# Antibody swaps against an ArnR1-like winged helix-turn-helix protein

The target is an ArnR1-like winged helix-turn-helix domain-containing protein from Candidatus Verstraetearchaeota archaeon.

Target sequence, possibly a single domain: MLEVRNKHRGDSQKMSEEKLSETELAILDALRKGMTSRGDISKHVMKIVAKSRQYGGSAALRGFAIVFGDSLESLVKKGILEKKGGIFGEKYSLTDKGKEIVARYEEELNKLKAD

Starting antibody Fv, with heavy chain (HC) and light chain (LC) each numbered sequentially: VH: QVQLVQSGAEVKKPGSSVKVSCKASGGNFRDSLFSWVRQAPGQGLEWMGWIFPYFGFENYAQKFQGRVIITADESSNTAYMELNSLKSEDTAVYYCAKDNDDYSRRGRSSSDDPFDIWGQGTMVTVSS VL: DIVLTQTPLSLPVSLGDQASISCRSSQSLLYEDGTNSLHWYLQKPGQSPKLLIYKASNRYSGVPDRFSGSGSGTDFTLKISRVEAEDLGVYFCSQSKTSFPPTFGAGTKLELK

Predicted structure:
């Protein structure tokens, strides 16, 4: 899990910020690149997280699906993403807080490479 | 109860392509891993590739890389296998098969699951 | 690729006999949690394969208790305590080791003498 430093939080009653996982960062990378559907986001994240694997088995693929779903939920709970329904299914977007996080961690996000 | 129903038998000429469908009923299509396995007459079973529709992620056996395309359509709960540049040795029964998609404790080991539900098979005959 | 070698390739029996089929893997199928990614199927003439035993020793739903699987690592055995007519057909072992393509044994034909 990639550790994200809380170096620009300044004012108010600070609580410990939870570290953003590699999967959470990969989700943010998909959104900053214009992906909004669960399908498009999940494909992007899978390419980043699993890029060195030759074959996945059912256990590994299901493990990634669980982690991905949990990471999406976490980002929505943290107020980083918002979830909206639409004609073609559920869509996600960055909140104002999410946009600030993406800007703050741009260098880390630029290091993520999809195959 | 999950059921996999495949498209009907096909007779093809060498050099052409075939696309076999596999419609799932019951279960959760998006969360299932679907494989294609073929069996030449009187021969054993040969895995061709799989797709995991949740991620749209597919893998192909090296032997079929470049000739096989496996896709999935969530709106119709249907997986497809297309085999291009057919040769007489591609004459076989083509099966789709799904693995166990139970997220309960039953399948929570580090070892991968078997193919538990198989389609009825689709005979593809390649002859001039 | 992981090679599965089945013996015998043909097994003539009388109804009521015990039957024993061996599957040997070119690589260990044992995981750290004690499970093995080795499975057994029966294919009757004109039918698709049906799962019998998964992860070496677990009977699939609806499979009679006269079928049992055993073994670990590279050597596995399927046993039928009393062969019945509906048990005739070709038995395949198969492996699902993570990071390897699935492969199948060549099959063992269980047939009447």
């Amino acid at each position: 899990m990639l550790e994200v430093r809380n170096k620009h939080r300044g004012d108010s009653q600070k609580m410990s910020e939870e570290k953003l996982s590699e999967t959470e960062l990969a989700i943010l990378d998909a959104l900053r690149k214009g992906m909004t559907s669960r399908g498009d986001i999940s494909k992007h994240v899978m390419k980043i997280v699993a890029k060195s694997r030759q074959y996945g088995g059912s256990a590994a693929l299901r493990g990634f699906a669980i982690v991905f779903g949990d990471s999406l939920e976490s980002l929505v709970k943290k107020g980083i993403l918002e979830k909206k329904g639409g004609i073609f299914g559920e869509k996600y977007s960055l909140t104002d807080k999410g946009k600030e996080i993406v800007a703050r961690y741009e260098e880390e996000l630029n290091k993520l490479k999809a195959d | 109860q999950v059921q996999l129903v495949q498209s009907g038998a096909e007779v093809k000429k060498p050099g052409s392509s075939v696309k076999v469908s596999c419609k799932a009923s019951g279960g959760n299509f998006r969360d299932s891993l679907f494989s294609w396995v073929r069996q030449a007459p009187g021969q054993g079973l040969e895995w061709m590739g799989w797709i995991f529709p949740y991620f749209g992620f597919e893998n192909y056996a090296q032997k079929f890389q470049g000739r096989v395309i496996i896709t999935a359509d969530e709106s119709s709960n249907t997986a497809y296998m297309e085999l291009n540049s057919l040769k007489s040795e591609d004459t076989a029964v083509y099966y789709c098969a799904k693995d166990n998609d139970d997220y309960s404790r039953r399948g929570r080991s580090s070892s991968d699951d078997p193919f538990d539900i198989w389609g009825q098979g689709t005979m593809v005959t390649v002859s001039s | 690729d992981i090679v599965l070698t089945q013996t015998p390739l043909s097994l003539p029996v009388s109804l009521g006999d015990q039957a024993s089929i061996s599957c040997r893997s070119s690589q260990s199928l044992l995981y750290e949690d004690g499970t093995n990614s080795l499975h057994w199927y029966l294919q009757k003439p004109g039918q698709s394969p049906k799962l019998l035993i998964y992860k070496a020793s677990n009977r699939y739903s609806g499979v009679p208790d006269r079928f049992s699987g055993s073994g670990s690592g590279t050597d596995f055995t399927l046993k039928i305590s009393r062969v019945e007519a509906e048990d005739l057909g070709v038995y395949f072992c198969s492996q699902s080791k993570t990071s390897f393509p699935p492969t199948f044994g060549a099959g063992t034909k269980l047939e009447l003498k």

All structures and binding outcomes here come from computation, not measurement.

## Trial 1: LC Phe100Met

LC Phe100, in CDR-L3, grazes target Tyr55 and is swapped for methionine. Predicted binding is essentially unchanged, so the starting design remains the running best. Methionine makes the same marginal contact, which suggests that the aromatic ring contributes little.

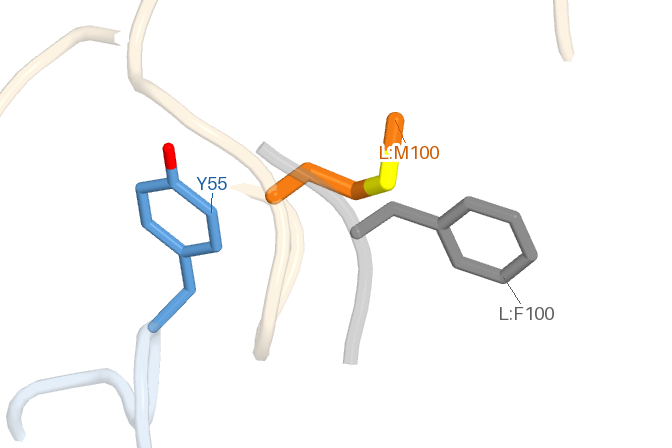
LC Phe100Met beside target Tyr55, with the old side chain in gray, the new one in orange and the target in blue. Dashes in these pictures mark polar contacts in a single prediction; only those that persist from model to model count as bonds in the text.

## Trial 2: HC Asn100Gly

HC Asn100, in CDR-H3, makes a backbone hydrogen bond to target Arg62. With glycine, predicted affinity stays about level, and the swap is not kept. The position loses steady contact, HC Asp112 gains packing against target Ser58, and HC Trp50 loses it against target Gly56. These shifts may offset one another.

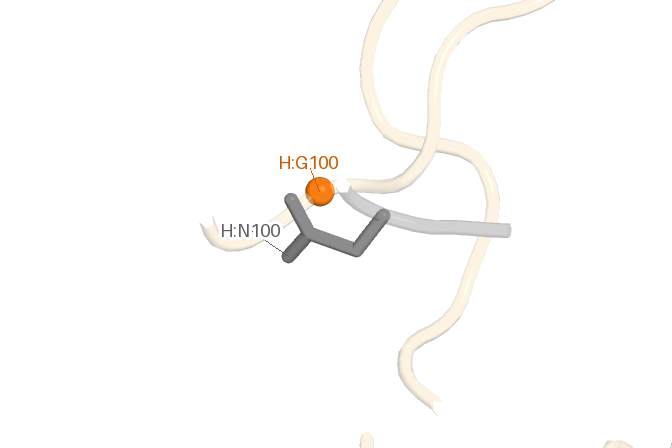
HC Asn100Gly, with no target residue near enough to draw.

## Trial 3: HC Asp31Glu and HC Tyr103Glu

HC Asp31, in CDR-H1, forms a backbone hydrogen bond with target Arg62, while HC Tyr103, in CDR-H3, rests against target Ile66. Glutamate at both positions leaves predicted binding much the same, and neither swap is retained. HC Glu31 preserves the bond, as a backbone interaction would allow. HC Glu103 has no lasting contact, but HC Asp101 now leans on target Arg62.

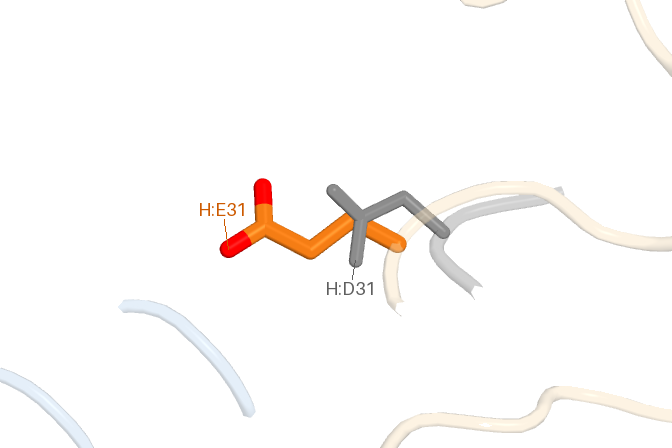
HC Asp31Glu, with no target residue in drawing range.

## Trial 4: HC Asp112Ser

HC Asp112, in CDR-H3, lies against target Gly57 and hydrogen-bonds to the backbone of target Ala59. Predicted affinity decreases with serine, and the running best stands. The variant cannot be placed reliably on the target. Ala59 lies near the start of a target helix, where exposed backbone amides generally favor a carboxylate, so a short, neutral serine is probably a poor substitute.

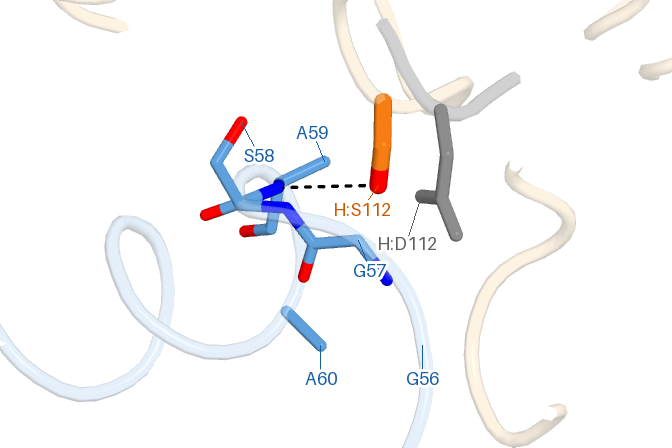
HC Asp112Ser with target Gly56, Gly57, Ser58, Ala59 and Ala60.

## Trial 5: HC Tyr103Ile

Isoleucine replaces HC Tyr103, the neighbor of target Ile66. Predicted binding shows no clear change, so tyrosine stays. Isoleucine finds no consistent partner, and HC Phe55 trades contact with target Met46 for target Phe68. As in the glutamate variant, this position's contact with the target appears dispensable.

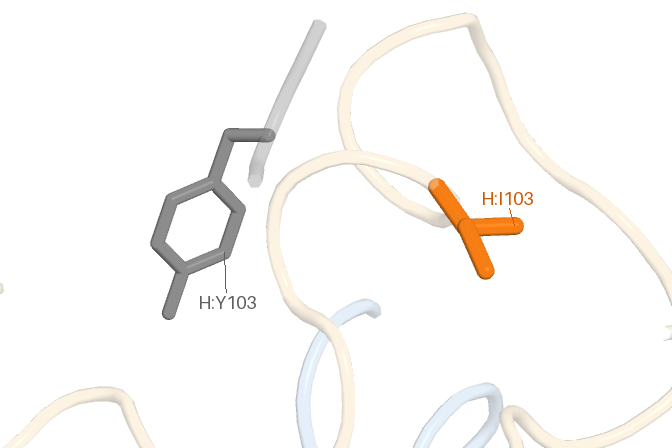
HC Tyr103Ile, with the old binder overlaid on the new pose and no target residue close enough to show.

## Trial 6: HC Phe52Glu

The ring of HC Phe52, in CDR-H2, sits against target Leu61 and Ala65. Glutamate reduces predicted binding and is discarded. No dependable model of the complex emerges, but a likely cost is the burial of a charge against a nonpolar helix face.

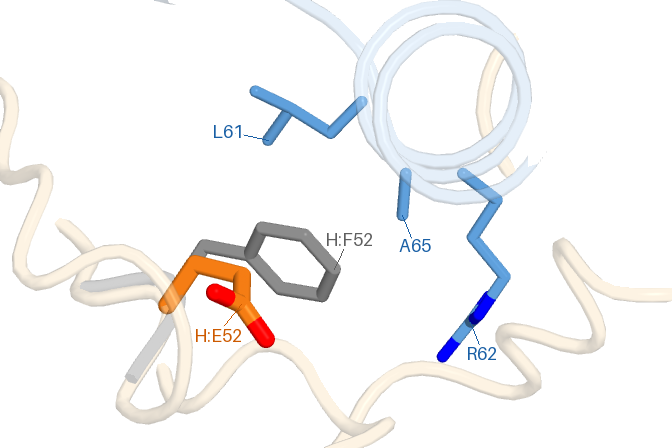
HC Phe52Glu laid onto the earlier design's pose, with target Leu61, Arg62 and Ala65.

## Trial 7: HC Asn59Asp and HC Asp99Asn

HC Asn59, in CDR-H2, skims target Gln54, Tyr55 and Gly56. HC Asp99, in CDR-H3, hydrogen-bonds to target Ser58 and forms a salt bridge with target Arg62. With both swapped, predicted affinity decreases, and the pair is dropped. The binding geometry becomes uncertain. Removing a charged partner of the arginine is a plausible cause, although neither swap is tested alone.

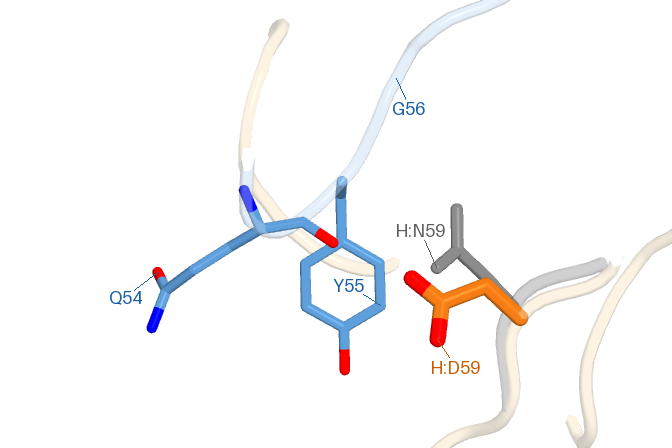
HC Asn59Asp laid onto the earlier design's pose, with target Gln54, Tyr55 and Gly56.

## Trial 8: HC Asp112Thr

Threonine takes the place of HC Asp112, which contacts target Gly57 and the Ala59 backbone. Predicted binding is reduced, and aspartate remains. The new contacts cannot be assigned with confidence. Since neither serine nor threonine substitutes, the site seems to need more than a small hydroxyl side chain, probably the charge and shape of the carboxylate.

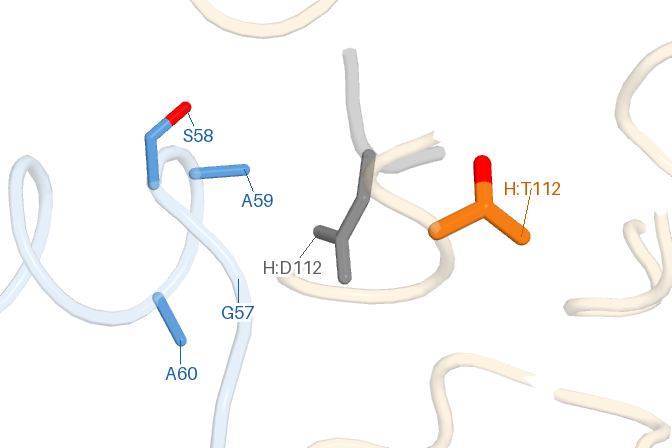
HC Asp112Thr with target Gly57, Ser58, Ala59 and Ala60.

## Trial 9: LC Phe100Pro

LC Phe100, in light contact with target Tyr55, becomes proline. Predicted affinity holds roughly steady, leaving the running best in place. Proline makes no persistent target contact, further evidence that this position is peripheral.

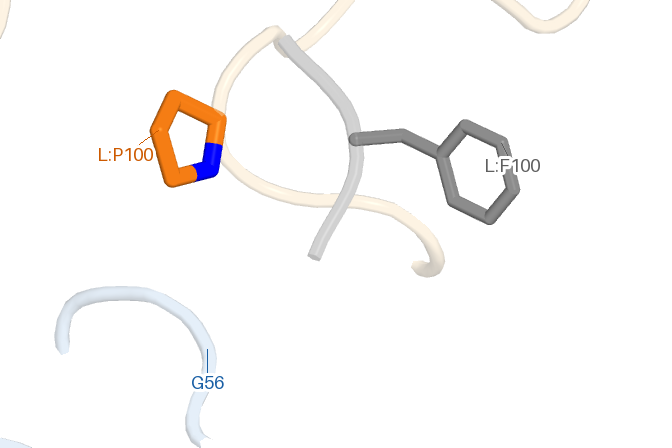
LC Phe100Pro near target Gly56, with the old binder overlaid on the new pose.

## Trial 10: HC Phe52Met and HC Phe55Asp

In CDR-H2, HC Phe52 covers target Leu61 and Ala65, and HC Phe55 covers target Ser42, Met46, Phe64 and Ala65. The double swap reduces predicted binding and is set aside. Its orientation on the target is unresolved. Aspartate probably suits this largely nonpolar patch poorly, and flexible methionine may not replace a flat ring, but their effects cannot be separated.

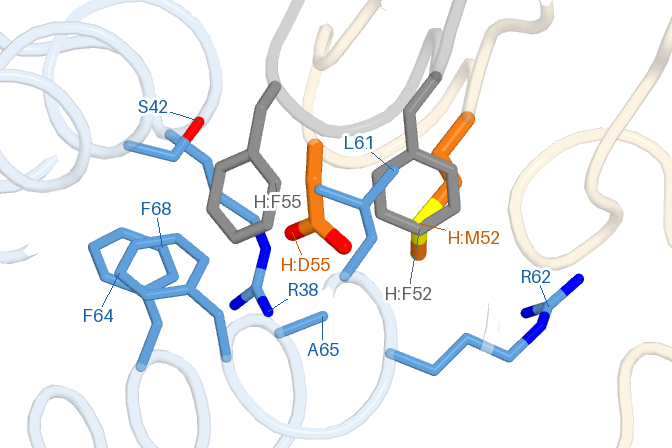
HC Phe55Asp and HC Phe52Met with target Arg38, Ser42, Leu61, Arg62, Phe64, Ala65 and Phe68.

## Trial 11: HC Tyr54Leu and HC Gly56Asp

Also in CDR-H2, HC Tyr54 makes a backbone hydrogen bond to target Ser42 and lies against target Ala65 and Phe68, while HC Gly56 just reaches target Lys43. Predicted binding is effectively unchanged by the swaps, and neither is carried forward. Leucine keeps the backbone bond but loses the packing, and aspartate only brushes the lysine. The tyrosine ring may matter little, unless the second swap masks its loss.

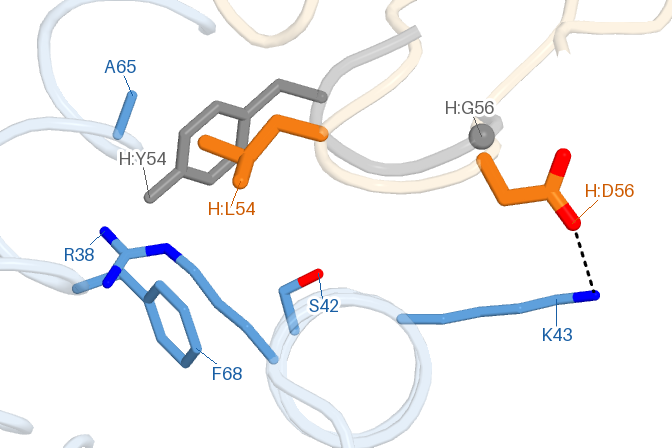
HC Tyr54Leu and HC Gly56Asp with target Arg38, Ser42, Lys43, Ala65 and Phe68.

## Trial 12: HC Phe52Ile and LC Ser99Thr

These swaps alter HC Phe52, over target Leu61 and Ala65, and LC Ser99, in CDR-L3 at the fringe of target Tyr55. Predicted affinity decreases, so the starting design is still the running best. The modelled complex is too uncertain to interpret. Every variant lacking HC Phe52 fares worse, hinting that hydrophobicity alone cannot replace the ring, though both nonpolar replacements come with a second swap.

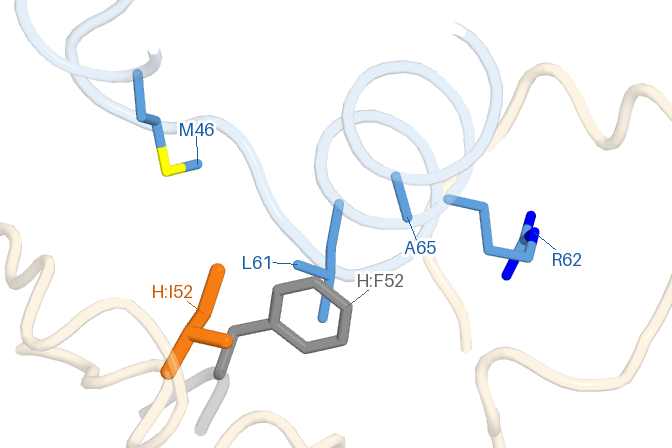
HC Phe52Ile with target Met46, Leu61, Arg62 and Ala65.

## Trial 13: HC Phe57Tyr

HC Phe57, in CDR-H2, nestles against target Met46 and Leu61, and the swap adds a hydroxyl to its ring. Predicted binding is greatly improved, and this variant becomes the running best. Tyrosine retains the packing and adds a hydrogen bond to the backbone of target Tyr55, while HC Phe52 gains contact with target Arg62. The likely advantage is that one side chain now serves both the nonpolar patch and the polar backbone at its edge.

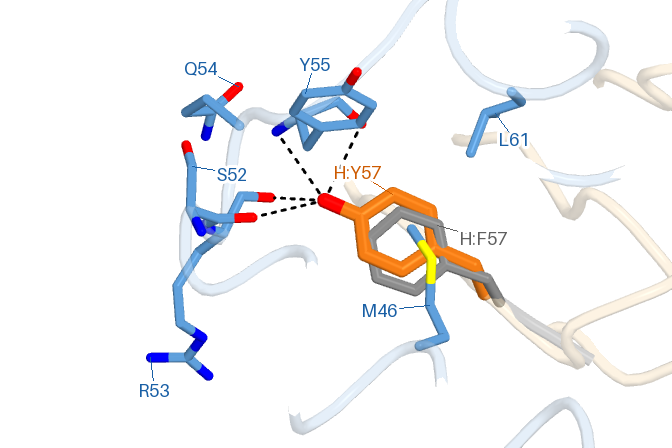
HC Phe57Tyr with target Met46, Ser52, Arg53, Gln54, Tyr55 and Leu61.

## Trial 14: HC Ser32Asp and HC Ser109Phe

HC Ser32, in CDR-H1, has only glancing contact with target Arg62, as does HC Ser109, in CDR-H3, with target Ala59. Predicted affinity increases, and both swaps join HC Phe57Tyr in the running best. HC Asp32 forms a salt bridge with target Arg62, whereas HC Phe109 has no stable target contact. The added charge pairing is the more obvious explanation, but no variant isolates it.

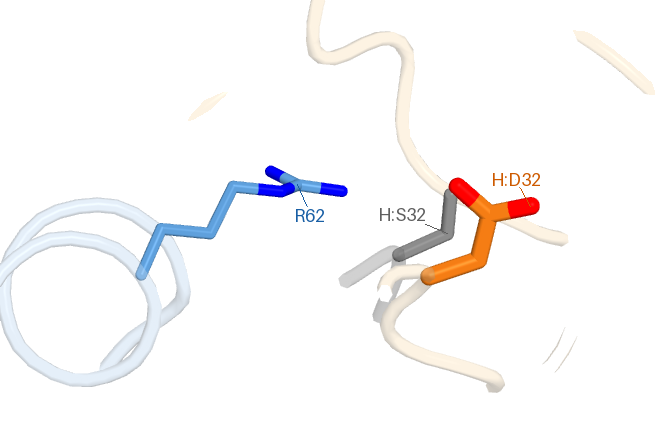
HC Ser32Asp with target Arg62.

## Trial 15: HC Asp102Val

HC Asp102, in CDR-H3, has no regular contact with the target. With valine, predicted affinity decreases sharply, and the swap is rejected. Valine has no such contact either, so the contacts do not explain the loss. An effect on loop shape or overall charge is possible.

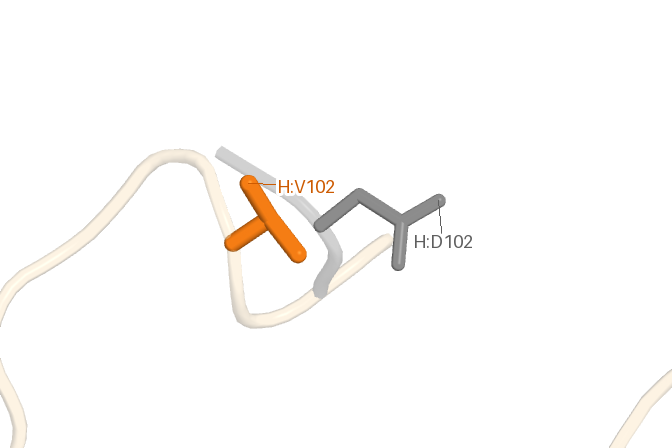
HC Asp102Val, with no target residue near enough to appear.

## Trial 16: HC Ser111Asp

HC Ser111, in CDR-H3, lightly touches target Ala59. Aspartate strongly reduces predicted binding, and serine is retained. The local contact stays marginal, but HC Asp113 loses its salt bridge to target Arg62, and HC Tyr57 loses packing against target Tyr55. A further negative charge beside HC Asp112 and Asp113 may distort the loop through repulsion.

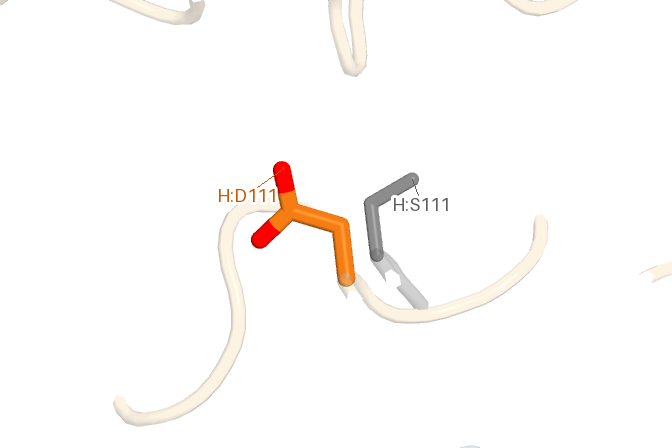
HC Ser111Asp, with no target residue within drawing distance.

## The final design: HC Ser32Asp, Phe57Tyr and Ser109Phe

The overall best is the design from trial 14. Its predicted binding is greatly improved over the start, and its interface is modelled with moderate confidence.

Final sequence: VH: QVQLVQSGAEVKKPGSSVKVSCKASGGNFRDDLFSWVRQAPGQGLEWMGWIFPYFGYENYAQKFQGRVIITADESSNTAYMELNSLKSEDTAVYYCAKDNDDYSRRGRFSSDDPFDIWGQGTMVTVSS VL: DIVLTQTPLSLPVSLGDQASISCRSSQSLLYEDGTNSLHWYLQKPGQSPKLLIYKASNRYSGVPDRFSGSGSGTDFTLKISRVEAEDLGVYFCSQSKTSFPPTFGAGTKLELK

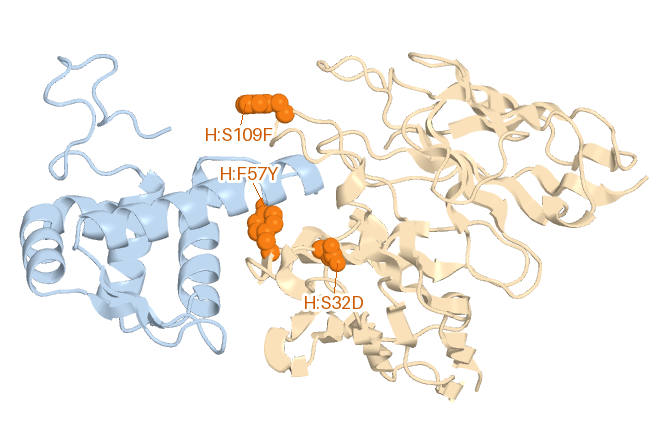
The whole final complex, with the target in pale blue, the binder in pale orange and the side chains that differ from the start as orange spheres.

## What this target wants from a binder

The predictions favor aromatic side chains in CDR-H2 over the nonpolar surface formed by target Met46, Leu61, Phe64, Ala65 and Phe68. That means phenylalanine at HC 52, probably also at HC 55, and tyrosine at HC 57. The tyrosine is the clearest single gain, although in the final model it meets target Tyr55 through packing rather than the earlier hydrogen bond.

They also favor precisely placed carboxylates. HC Asp32, Asp99 and Asp113 pair with target Arg62, while HC Asp112 hydrogen-bonds to the backbone of target Ser58 and Ala59. By contrast, LC 100, HC 100 and HC 103 tolerate the swaps tried without benefit.

The changes to avoid are charges on the nonpolar patch, small neutral replacements for HC Asp112 and, probably, loss of the charge at HC 99. Even CDR-H3 positions with little target contact need care, since valine at HC 102 and aspartate at HC 111 each greatly reduce predicted binding.